# Designing a minibinder against a Fusobacterium DUF4402 protein

Target, a DUF4402 domain-containing protein from Fusobacterium: MKKLLLLFGIMSSLLMGENEKSVDVQVTARVIKPIEVVNKKDVEFGTIVVGQENVKAKSNGSITFSGEEKIRVSWKAEDGHGFNKINDPIVVTIANGENEIKTLISTEEVSNGVLNLNGTQETIVFSGKIDKVPEVAPGSYSGNFTVRAEYID

Starting minibinder, 88 residues: MSKKKIEVQPPVKIKNSDGREYIITIVDAEVDEDLDEIEFTVDVIDQDGKTKTFTLTFVGIDDDNFENGRYNAIDYFDYEMESEEEEQ

Predicted complex (target, then binder):
């Protein structure tokens, strides 16, 4: 009995010794600079008149990003839901109190919603239109939308 | 890039804050896992029976975007209807 246990213990130790492996697993990281907004211009419709048709923004908006790699860009109107691909137009409401005007904001082109910053800068341009200015009170109207940028792998 | 289709969703009745009612049907939903995107095709019917169809894409594959897609489609619908109304 005791001799069998010793043999088993020796064989187990020998097998474990011969079967032992040590493997190095590296841990690495790559650190890059954050995405920066270098410049921003607002979309400005200027002066518009009730009933005016096919209105285009007087001044296009823009955002200039800087960063090291490709970014994905998406957007959401303040009163919208969820972030849409930047290629989809969005409806942005501008308001003065209870008076509201719906505007359609579009981008010129961003291939699949991706910009390659490549250590430099890229600009997205925003255009706006109002197909027909509704009957609303005179005054100043404002609204906003949010642009999200994120590095992609 | 391959897209995967998701089951057609049942119609949903939505009443917005101004009291107008809409029937919204997501008739197509395609997921692109490589881009982390979901694209909807959405039918909107208003209380007067006017019908429009929209396509919109969200960044993020999230079940909340089904409801978000319904509300955003109403926004597109209302934008287009604003320009189509000619009566006082």

The site had two main parts. Binder strand 5 paired, backbone to backbone, with the target loop at F83 and K85, near target R72. Binder helix 1 ran from target H81 across a patch formed by V91, K102, T103, L104 and D131.

All structures and binding effects described here were predicted by a model, not measured in a laboratory. Each candidate was made from the baseline, the best design up to that point, and compared with it.

## The helix and an outlying loop

With binder substitutions D78F and Y79W, computed binding went down sharply. Position 78 still lay against target K102, and the tryptophan covered much the same patch as the tyrosine, but the hydrogen bonds to the side chain and backbone of target D131 were gone. Their loss was a plausible cause, although the two substitutions were not separated.

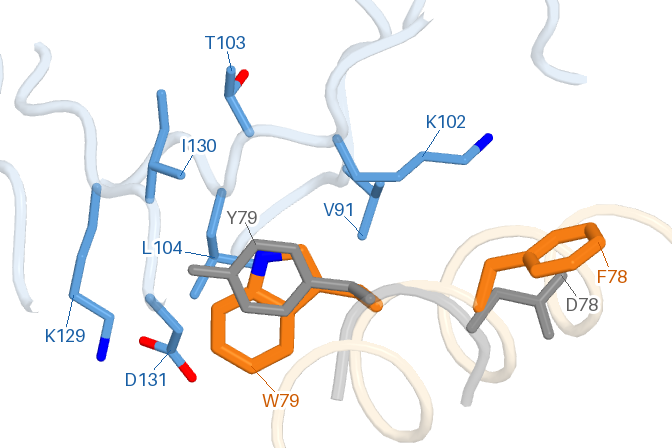
Binder Y79W and D78F, with old side chains in gray, new ones in orange, and target residues including V91, K102 and D131 in blue. Here and below, any dashes link polar atoms that lie close in one sampled model; the text counts only contacts that most of the models share.

S17K was predicted to be advantageous and entered the baseline. Neither serine nor lysine at this binder loop position kept a steady hold on the target, so the contacts did not explain the gain.

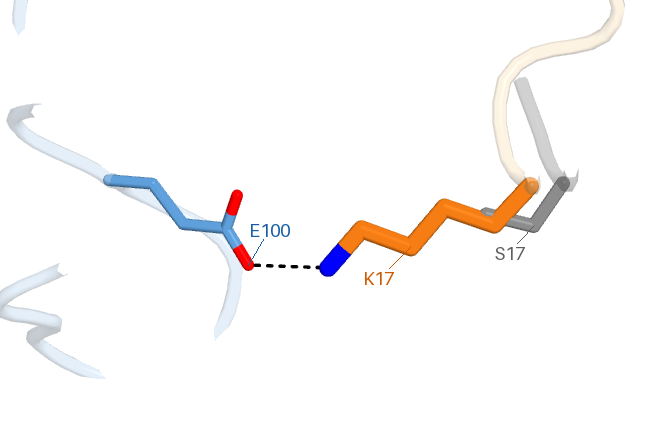
Binder S17K, shown with target E100.

K17N, at the same position, made the candidate far less likely to bind, by the model. Asparagine also lacked a lasting contact, leaving the preference for lysine unexplained.

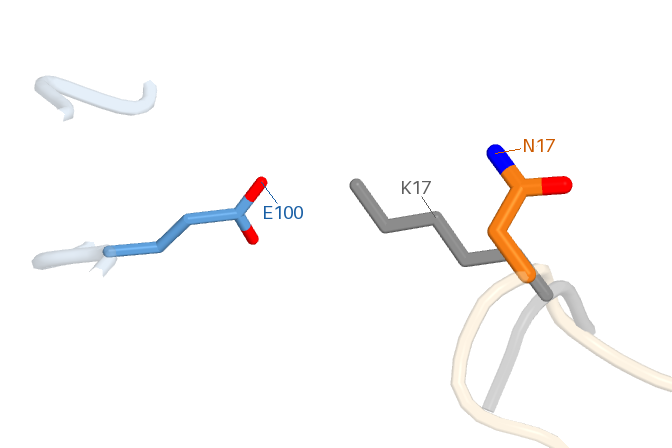
Binder K17N, shown with target E100.

The helix pair N72Y and D78E was predicted to be highly damaging. Binder N72 had hydrogen-bonded to target N84 and the backbone of H81; the tyrosine instead leaned on N84 and bonded to the backbone of target P89. Binder Y76 lost its own bond to that backbone and its contact with target V91, suggesting that the larger ring disturbed its neighbour. A new salt bridge from binder E78 to target K102 did not rescue the pair.

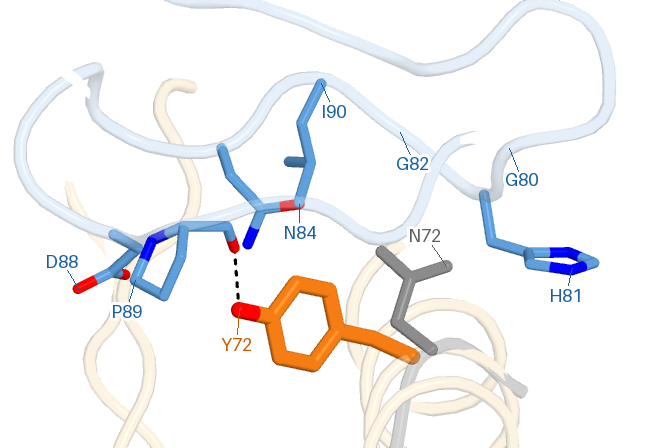
Binder N72Y among target residues including H81, N84 and P89.

Y79N alone sent computed binding steeply down. The tyrosine had spanned target V91, K102, T103, L104 and D131, with hydrogen bonds to D131 and the K129 backbone, whereas asparagine reached only V91. Binder Y76 and D78 also lost packing. The short amide probably could neither cover the patch nor reach its polar rim.

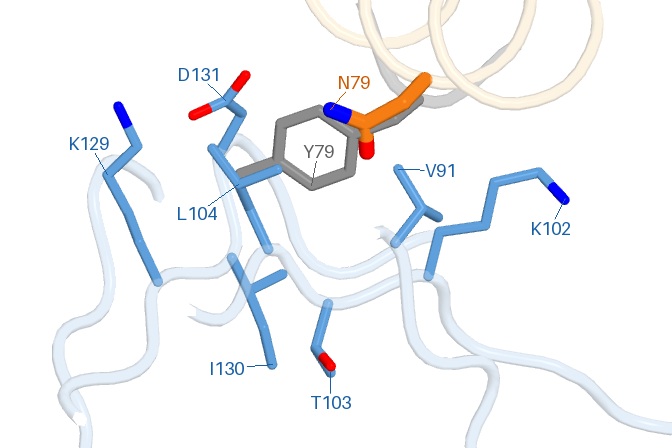
Binder Y79N with target residues including V91, L104, K129 and D131.

## The flanks of the site

L35E, in a binder loop, left the candidate much less likely to bind, by the model. The backbone hydrogen bond to target R72 survived, the glutamate added a salt bridge to it, and binder Y76 gained contact with target I90. These contacts did not account for the drop, but they showed that an extra charge pair need not improve a design.

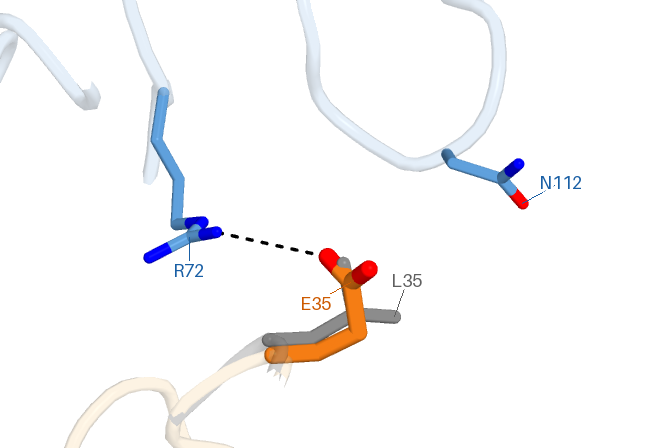
Binder L35E beside target R72 and N112.

With D18K and E82Q together, computed binding went up, and both were carried forward. In the binder loop, K18 only grazed target E100, where aspartate had made no stable contact. On the helix, E82 had simply rested on target P134; Q82 kept that contact, packed against target K102 and hydrogen-bonded to the backbones of K102 and K132. An amide can donate hydrogen bonds as a carboxylate cannot, which may have helped, though neither substitution was tried alone.

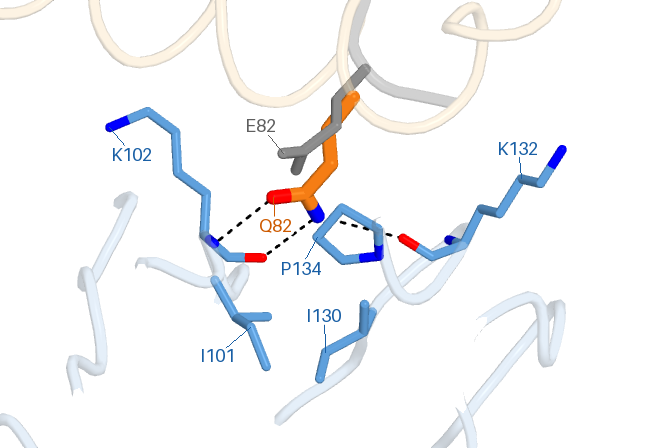
Binder E82Q with target residues including K102, K132 and P134.

D78E by itself was predicted to be tolerated, with no real gain, and was not kept. The longer acid stayed against target K102 and again formed a salt bridge. This pointed to N72Y as the likelier source of harm in the earlier pair, although the baseline had since changed.

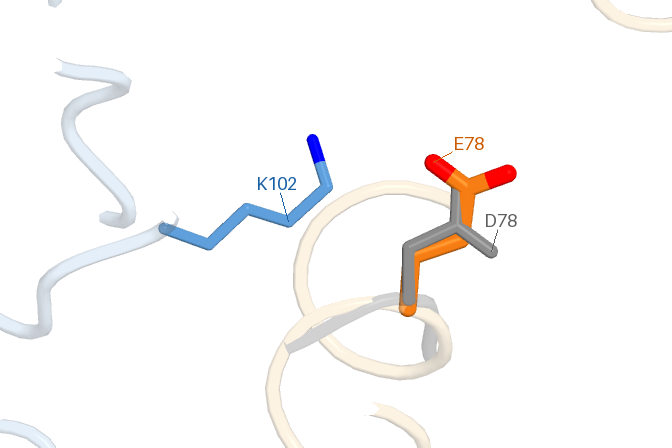
Binder D78E next to target K102.

S83T left computed binding about level, so serine stayed. Threonine retained the helix's contact with target D131 and extended it to K132, without evident benefit.

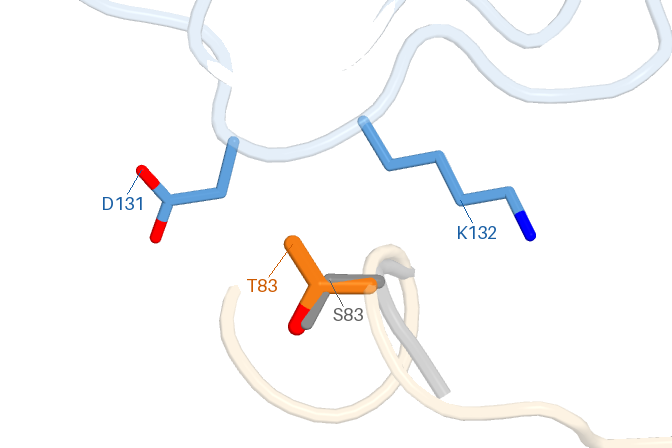
Binder S83T with target D131 and K132.

## The strands and the adjoining helix

T57Q with E86W was predicted to be damaging. On binder strand 5, glutamine preserved the backbone bonds to target N84, K85 and D88 and added packing and a hydrogen bond with D88. In a binder loop, however, E86 gave up a salt bridge to target K132, and the tryptophan found no steady partner. The lost charge pair may have outweighed the additions, but either substitution could have been responsible.

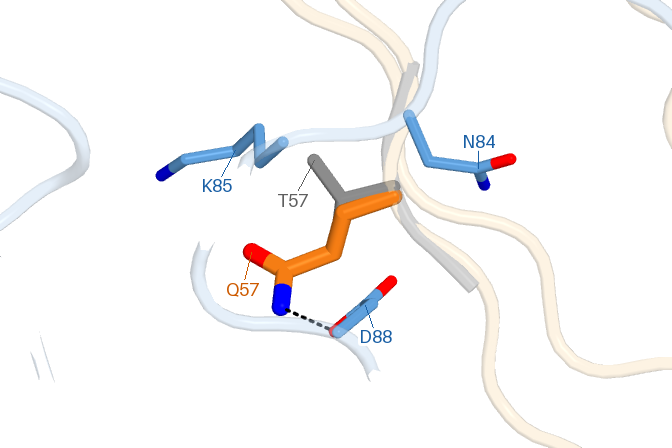
Binder T57Q alongside target N84, K85 and D88.

The Y76L candidate was about as likely to bind as the baseline, by the model, and was not adopted. Leucine still touched target V91 but gave up the tyrosine's packing and hydrogen bond with target P89. A hydrophobic contact with V91 seemed to be enough at this helix position.

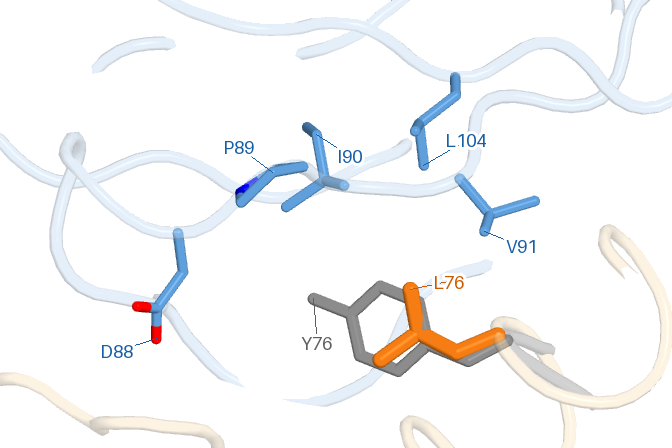
Binder Y76L with target residues including P89 and V91.

E37Y and E85Q raised computed binding and joined the baseline. On binder strand 4, E37 had formed a salt bridge with target K85. The tyrosine instead lay against both R72 and K85 and hydrogen-bonded to the backbone of target N112, while binder V59 lost contact with K85. Aromatic rings pack well along arginine and lysine side chains, and binder position 85 had no consistent contact before or after. Y37 was therefore the likelier contributor, though it was not isolated.

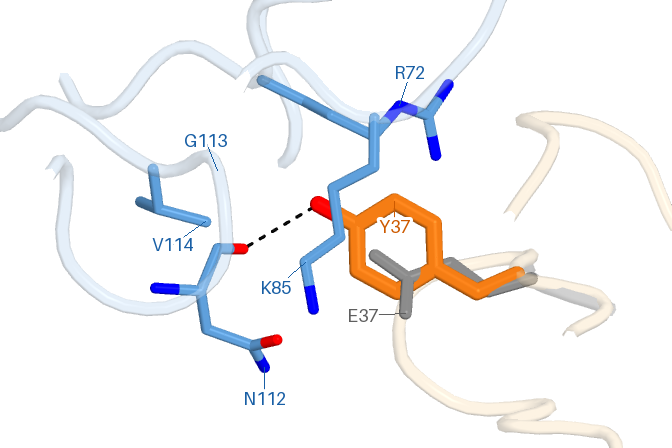
Binder E37Y among target residues including R72, K85 and N112.

V12K plus L56M was predicted to be neutral, and the baseline stood. Position 12, on binder strand 2, did not engage the target in either form. On strand 5, methionine only brushed target N84 and D88, as leucine had.

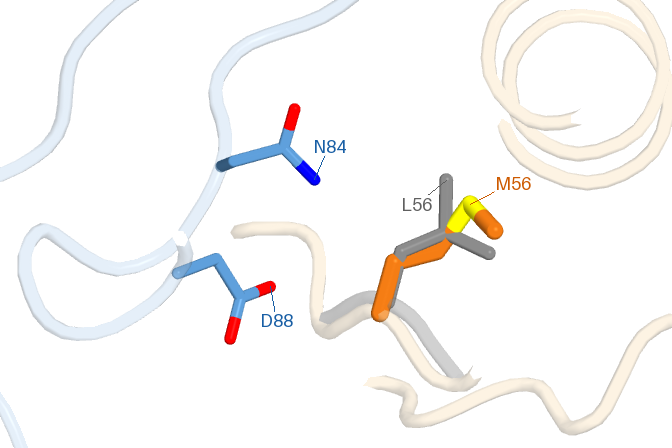
Binder L56M near target N84 and D88.

## Along the helix and strand 5

Combining F58I with Y79F drove computed binding far down. Binder F58 had sat against target G82 and N84, whereas isoleucine made only glancing contact with that loop. Binder F79 kept the tyrosine's packing partners but, lacking the hydroxyl, lost the hydrogen bonds to target D131. Bonds from binder T57 to target N84 and from binder Y76 to target P89 also disappeared. The result fitted a need for the hydroxyl, though F58I could have caused some or all of the loss.

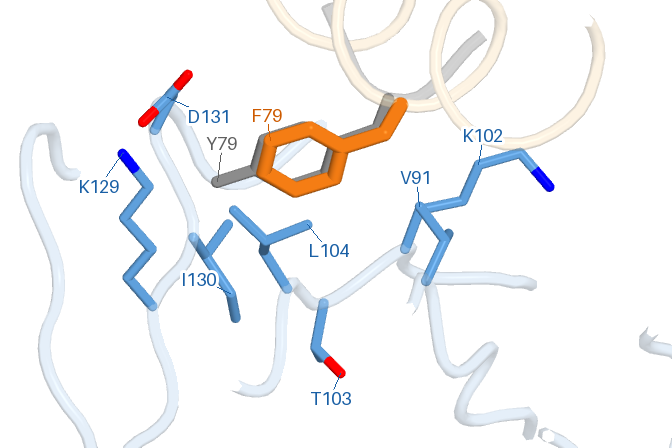
Binder Y79F with target residues including V91, K102, L104 and D131.

N68Q and Q82R, toward opposite ends of the helix, were predicted to be severely damaging. Binder Q68 stayed on target H81 and traded packing against G82 for a hydrogen bond to its backbone. Binder R82 kept none of the glutamine's contacts with target K102, K132 and P134, and binder S83 came away from target D131. A long, positive side chain may have fitted poorly beside those lysines, although it was not tried alone.

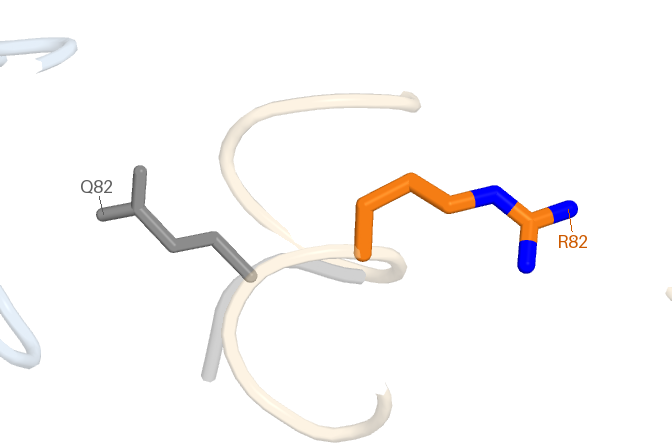
Binder Q82R, with the old binder overlaid on the new pose and no target residue near enough to draw.

E33T with L56M left computed binding essentially unchanged, and neither was retained. Binder loop position 33 had no persistent contact either way, and M56 again just skimmed target N84 and D88. An added hydrogen bond from binder N72 to target H81 brought no clear advantage.

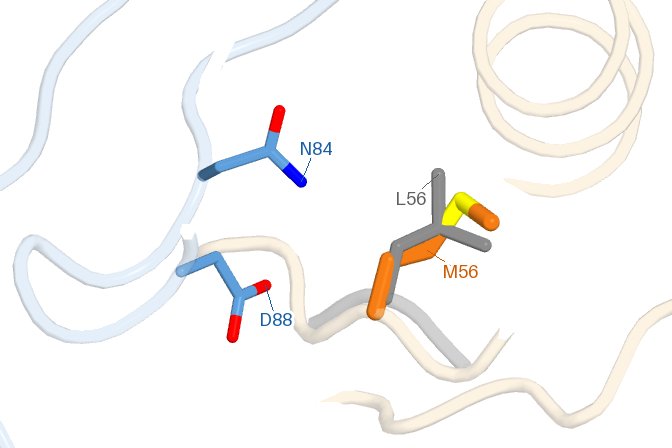
Binder L56M, shown with target N84 and D88.

## The interface as a whole

The best design carried S17K, D18K, E37Y, E82Q and E85Q. It was far more likely to bind than the starting design, by the model, and its interface was predicted with confidence.

Final sequence: MSKKKIEVQPPVKIKNKKGREYIITIVDAEVDEDLDYIEFTVDVIDQDGKTKTFTLTFVGIDDDNFENGRYNAIDYFDYEMQSEQEEQ

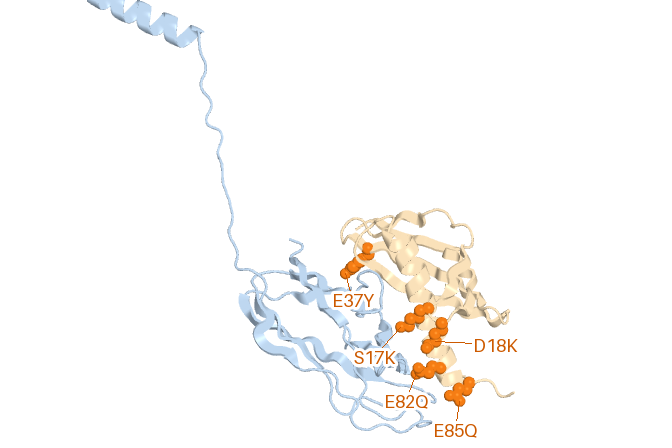
The final complex, with the target in pale blue, the binder in pale orange and side chains that differ from the start as orange spheres.

The predictions favored a binder that paired its backbone with the target's F83–K85 loop through positions 57 and 59, with F58 alongside, and laid a helix across target V91. On that helix they favored tyrosine at 79, whose ring covered the patch and whose hydroxyl reached target D131. Less certainly, since the evidence came from paired substitutions, they favored a small amide at 72, a neutral glutamine at 82 and, on strand 4, tyrosine at 37 against target R72 and K85. Lysine was preferred at binder position 17 for no visible reason. There was latitude at 76 (tyrosine or leucine), 78 (either acid) and 83 (serine or threonine).

The predictions argued against replacing binder Y79 and against L35E or K17N, and more tentatively against bulk at 72, arginine at 82 and the loss of F58 or E86. No candidate that added a salt bridge improved computed binding.